The target is the CdiI immunity protein domain-containing protein from bacteria.

Target sequence: MRVGKHTIFMIKFITDFINGEIERYFFDLDYSAYVIEHFPHMEYENSELADKFAHTVDRAYELGTSPGLSDEEFRMEIANAFNEWLGEKRPNLI

Starting binder sequence: PRRRYYQLLAPYLEMERELVRRIQADPSPAGQRFASEEILEKGTLAEARGEAERAAREADRRGDRASRERLREAKGRYVRILREVARKYEGR

No experimental measurements stand behind the structures or binding outcomes described here; all are predictions.

The first design makes the replacement G50L in helix 3 of the binder. From what the model says, it likely enhances binding over the starting sequence. Glycine has no side chain and makes no lasting contact with the target, whereas leucine reaches target T65. The added nonpolar contact is a plausible source of the gain, and leucine also suits a helix better than glycine does. G50L is carried forward.

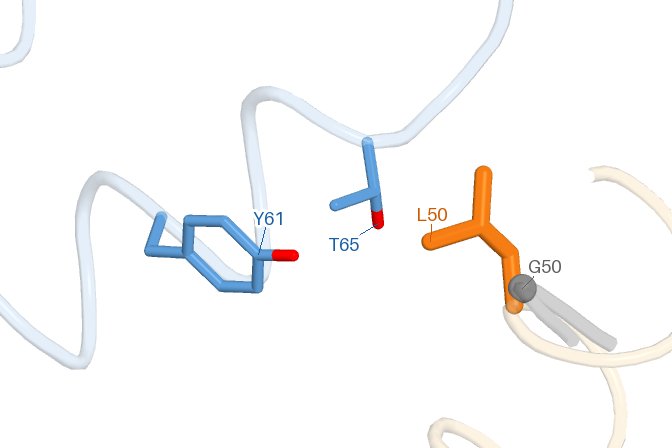
G50L beside target Y61 and T65, with the old side chain in gray, the new one in orange and the target's residues in blue. Only one of the repeated predictions is pictured each time, with dashes for its possible hydrogen bonds; the text counts only contacts that most of the models share.

Next comes Q7W, in helix 1; predicted binding is greatly diminished relative to the best design so far. Glutamine only grazes target I36 and P40. Tryptophan rests against I36, but binder R2 loses contact with target F39, and binder L13 with target S32. The large ring may gain its place by pushing its neighbors off the surface. Q7 stays.

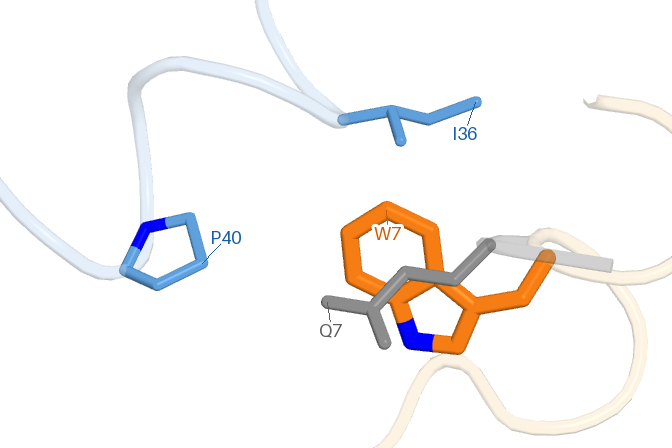
Q7W with target I36 and P40.

Introducing Y6H is predicted to lower binding sharply. Tyrosine hydrogen-bonds to target S32 and lies against S32, V35 and I36, while histidine keeps only I36. Binder R2 also loses its salt bridge to target D51, and binder A10 and L13 part from target I36 and S32, respectively. A smaller, more polar ring is probably a poor match for this largely nonpolar patch, and the replacement is dropped.

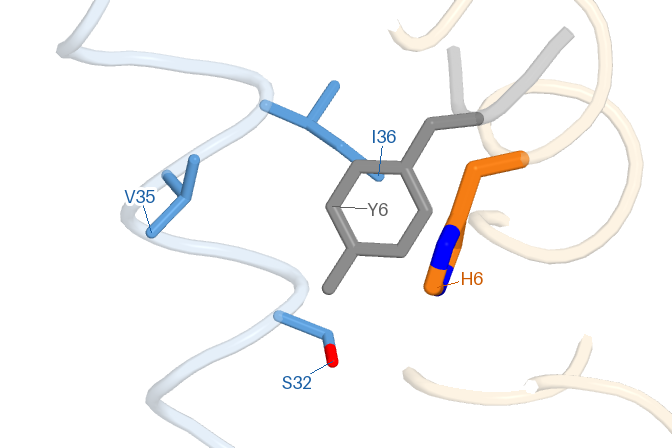
Y6H with target S32, V35 and I36.

With A10L, binding is expected to fall far below that of the best design so far. Alanine already touches target I36, and leucine adds target A33. However, binder R2 comes away from target F39 and D51, and binder L13 from target S32. The helices may sit too close here for a larger side chain, so a local gain in contact can cost more elsewhere. A10 is retained.

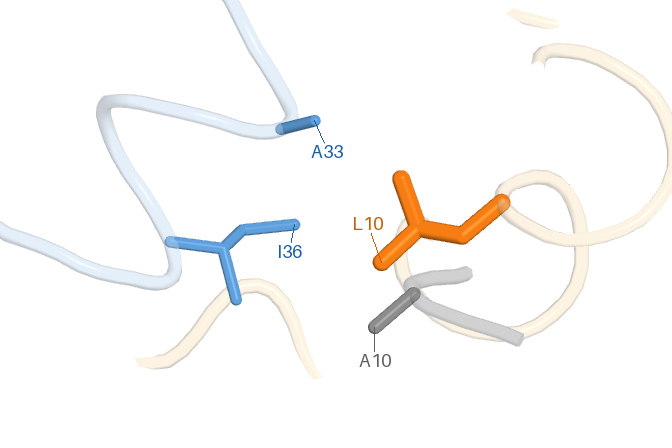
A10L with target A33 and I36.

The next design combines R3V and L40Y. On the prediction, I'd call the pair a heavy loser for binding. Binder R3, in the N-terminal loop, lies against target V35 and F39 and forms a salt bridge with D58; valine trades all of this for contact with target P40. In helix 2, tyrosine meets target Y25 as leucine does. The lost charge pairing is a plausible cause, but the two effects cannot be separated. Neither replacement is kept.

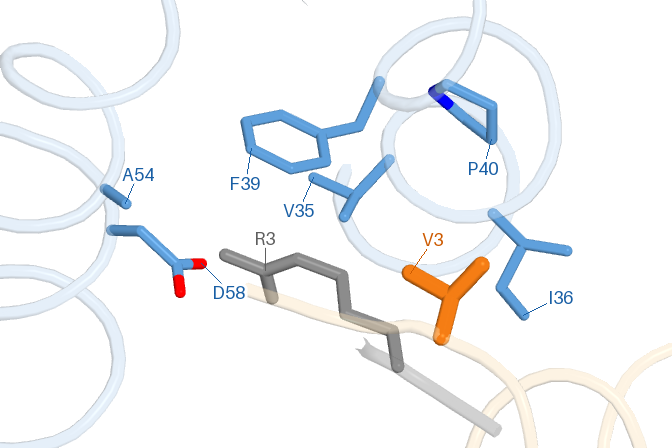
R3V with target V35, F39, P40 and D58.

Swap in R2N and the binder ends up much weaker in the model. Arginine lies along target F39 and forms salt bridges with target E43 and D51. Asparagine holds no steady contact, although binder P1 now touches F39. A short, neutral side chain seems to lack both the reach and the charge for this acidic edge of the site. R2 remains.

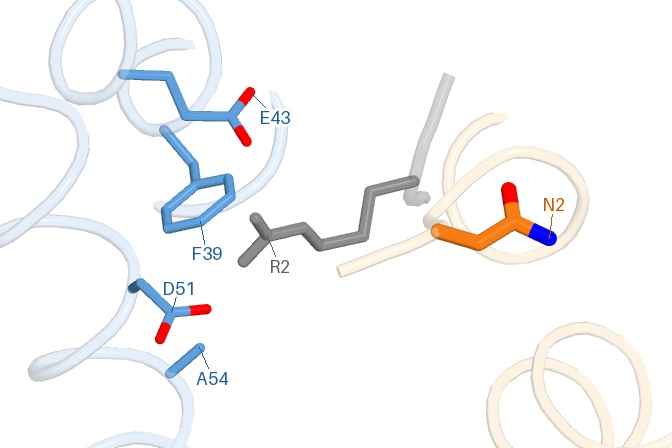
R2N with target F39, E43, D51 and A54.

According to the model, R17T likely diminishes binding severely. Binder R17 stretches across target L29 and A33 and pairs its charge with D30. With threonine, the binder cannot be placed on the target with confidence, so there are no new contacts to interpret. Losing the salt bridge and putting a β-branched residue in a helix could both contribute. The design is set aside.

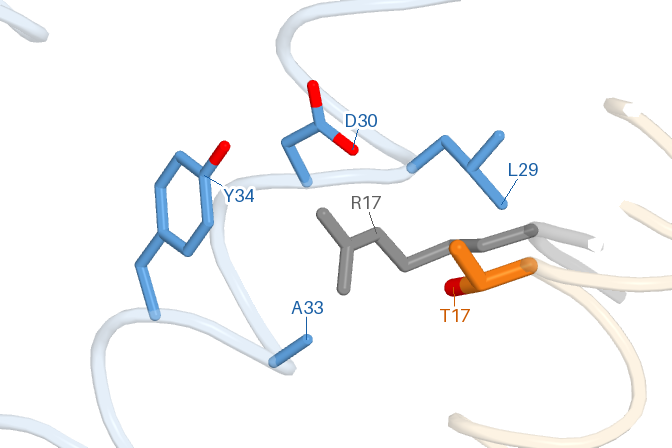
R17T with target L29, D30, A33 and Y34.

Now take L40F, in helix 2; predicted binding is enhanced. Leucine touches only target Y25, while phenylalanine engages both Y25 and F26. Other contacts shift: binder R17 and E53 settle against target D30 and S32, respectively, while the losses include the hydrogen bond from binder E16 to target Y25. An aromatic ring spanning the target's neighboring rings appears to outweigh those losses. L40F joins G50L in the best design so far.

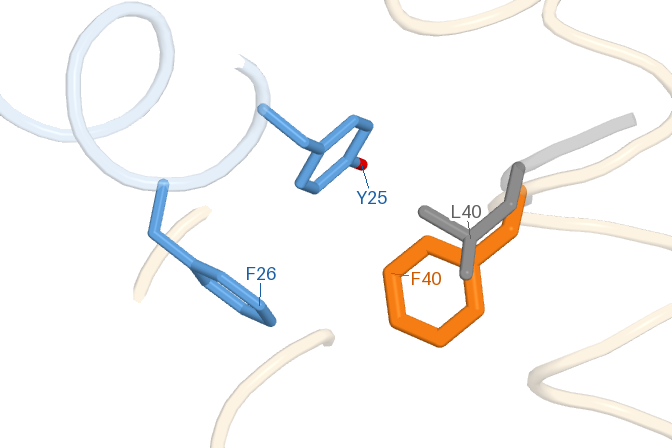
L40F with target Y25 and F26.

Introducing R17Y together with R62N is expected to lower binding greatly. Tyrosine at binder position 17 contacts target F26, L29 and D30, but cannot replace arginine's salt bridge to D30. Farther away, binder R2 loses its bridge to target D51. Binder position 62 has no stable target contact before or after. Taken with R17T, this suggests that the charge at position 17 matters, though an indirect effect of R62N cannot be excluded. Both replacements are dropped.

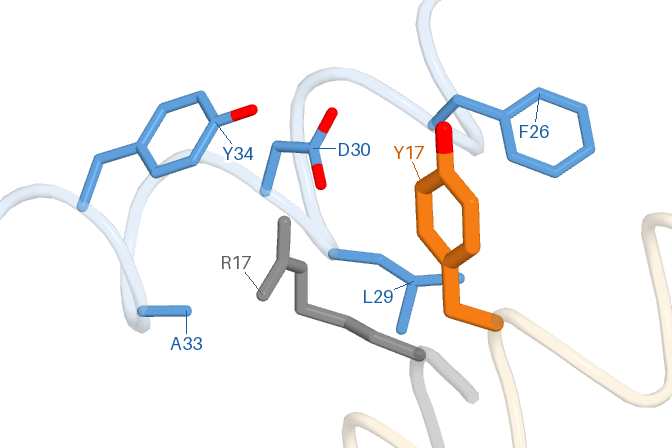
R17Y with target F26, L29, D30 and A33.

For the A35F design, binding is expected to stay about level with the best design so far. Alanine, in helix 2, makes no steady contact with the target. Phenylalanine reaches target F26, but binder F40 loses its own contact with that residue. One ring seems simply to take over from the other, and A35F is not carried forward.

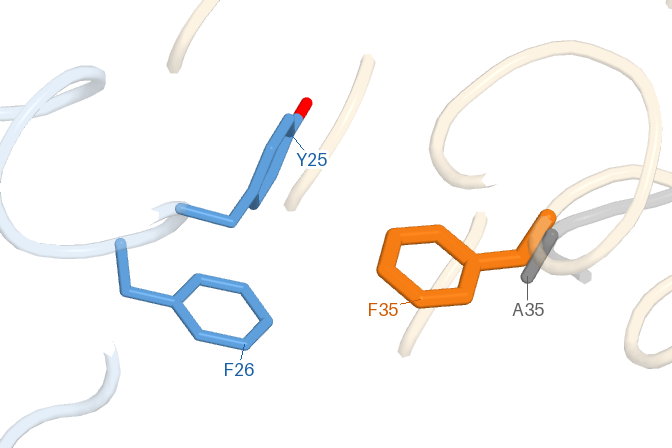
A35F with target Y25 and F26.

Going by the prediction, I'd call Y6L roughly neutral for binding. Leucine keeps target I36 but gives up tyrosine's contacts with S32 and V35, including the hydrogen bond, while binder R3 picks up V35. That hydrogen bond therefore looks dispensable. Histidine also keeps only I36 yet fares much worse, in a design without L40F, which suggests that nonpolar character counts here. The best design so far still has Y6.

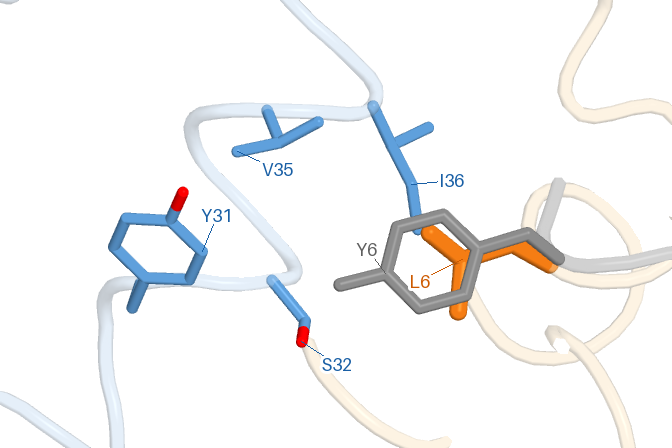
Y6L with target S32, V35 and I36.

Put E53A into helix 3 and the result is a far weaker predicted binder. Glutamate rests against target S32 and hydrogen-bonds to it, whereas alanine makes no lasting contact. Binder R2 also loses target F39, E43 and D51. The glutamate may help set the position of the whole binder, which would account for losses so far along the chain. E53 is kept.

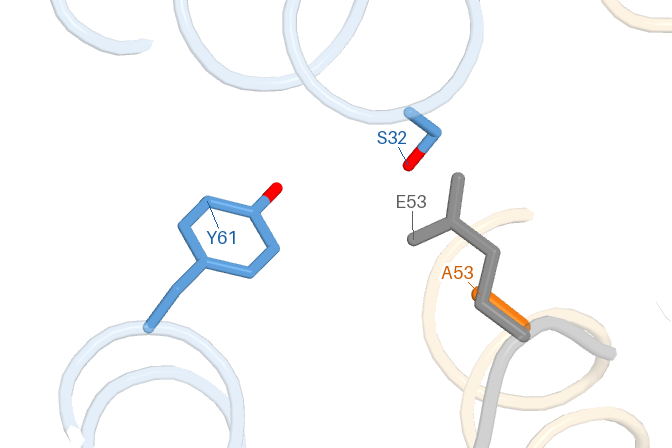
E53A with target S32 and Y61.

From what the model says, Q7N combined with A10W likely diminishes binding by a wide margin. Binder Q7 and A10 both touch target I36 beforehand, and afterward no reliable arrangement of the complex emerges. Crowding by tryptophan would agree with the A10L result, but the contribution of Q7N is unknown. Neither is adopted.

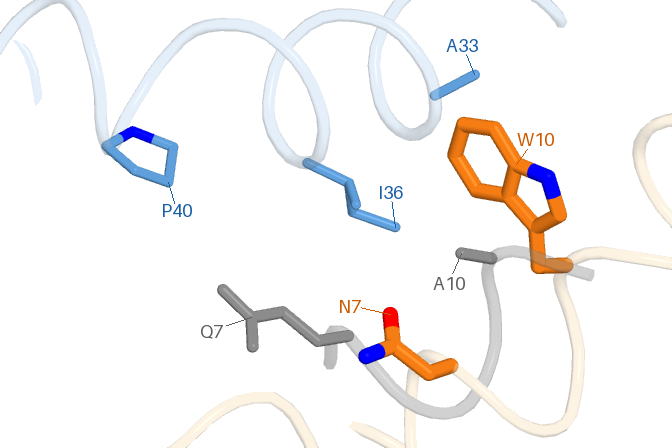
Q7N and A10W with target A33, I36 and P40.

Consider R3Y with L50Q; computed binding is diminished. Tyrosine at binder position 3 keeps target F39, adds V35 and exchanges the salt bridge to D58 for a hydrogen bond. Glutamine at position 50 only brushes target D28 and T65, where leucine sits against T65. Loosening the contact gained with G50L could explain the decline, although this design alone cannot assign it to either replacement. The pair is not kept.

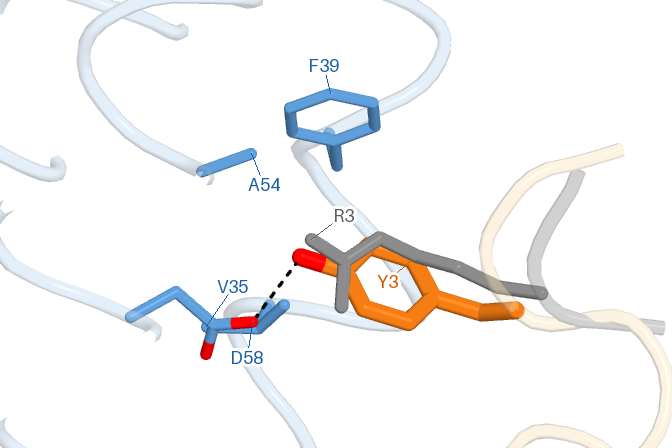
R3Y with target V35, F39, A54 and D58.

Introducing L13F and A35L together lowers predicted binding. Binder L13 sits against target S32 and A33, and phenylalanine shifts this to S32 and I36. Neither alanine nor leucine at binder position 35 engages the target steadily. Elsewhere, binder E16 regains its hydrogen bond to target Y25, while binder R2 loses its salt bridge to target E43. These mixed changes do not clearly explain the result. L13 and A35 stay.

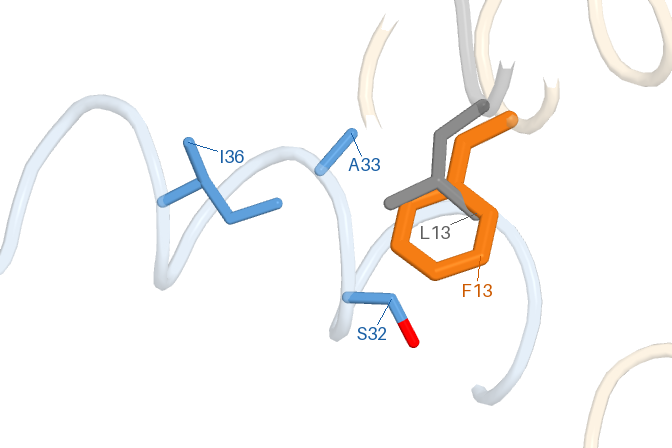
L13F with target S32, A33 and I36.

Once R3Y is paired with Y6L, binding is expected to increase relative to the best design so far. Where R3 offers contact with target F39 and a salt bridge to D58, Y3 lies across V35, F39 and D58 and hydrogen-bonds to D58. Binder L6 keeps only target I36, and binder R57 now supplies a hydrogen bond to target S32 as the one from Y6 disappears. Binder R2 gains target A54 and loses its bridge to E43.

Because Y6L alone is about neutral in the same background, the gain points to R3Y, at least alongside L6. Its ring plausibly covers the nonpolar surface while its hydroxyl satisfies the aspartate. This also makes L50Q the likelier cause of the earlier decline. R3Y and Y6L are both carried forward.

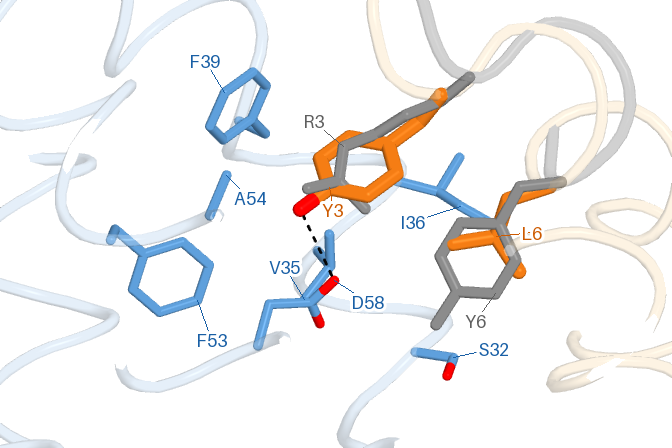
R3Y and Y6L with target S32, V35, I36, F39 and D58.

Swap in Q24A and the binder is predicted to bind much like the best design so far. Glutamine, in helix 1, leans on target F26, while alanine scarcely reaches it, and binder A46 gains contact with target Y25. The glutamine's contact seems either to contribute little or to be easily compensated. Q24 is left in place.

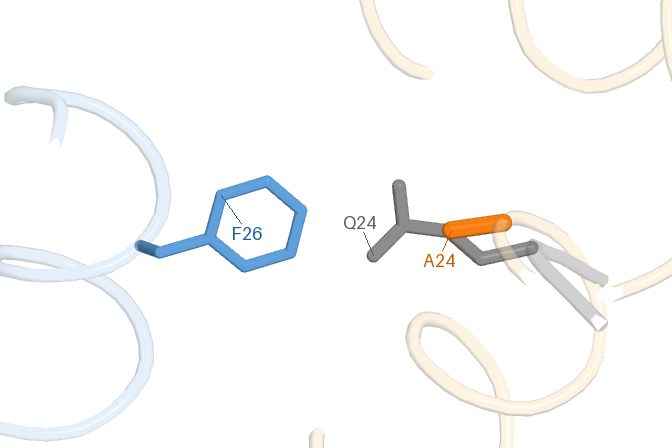
Q24A with target F26.

The best design overall carries R3Y, Y6L, L40F and G50L. Its predicted binding is far better than that of the starting sequence, and its interface is modelled with confidence.

Final binder sequence: PRYRYLQLLAPYLEMERELVRRIQADPSPAGQRFASEEIFEKGTLAEARLEAERAAREADRRGDRASRERLREAKGRYVRILREVARKYEGR

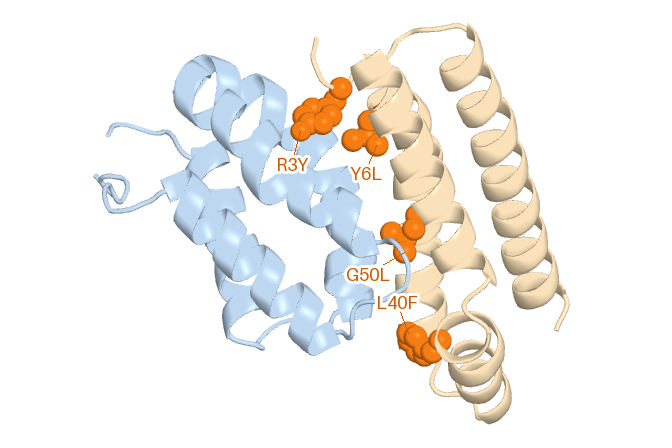
The final complex, with the target in pale blue, the binder in pale orange and the side chains that differ from the start as orange spheres.

Against this target, the predictions favor nonpolar side chains fitted to each patch. On the binder, that means phenylalanine at position 40 for target Y25 and F26, leucine at 50 for target T65, and tyrosine at 3 for target V35, F39 and D58, accompanied by leucine at 6 for target I36. They also favor keeping long, charged side chains with specific partners: binder R2 with target D51, binder R17 with target D30, and binder E53 with target S32. Binder R57 and R61 form further salt bridges to target D58 and E62, though no design here tests them.

The predictions disfavor added bulk at binder positions 7 and 10, opposite target I36, as well as histidine at 6 and short, neutral residues at 2, 17 or 53. Valine at binder position 3, phenylalanine at 13 and glutamine at 50 are also suspect, but that evidence comes only from paired replacements. An extra ring at binder position 35 brings no predicted benefit when F40 already covers target F26. A new contact is best judged together with what it displaces across the rest of the interface.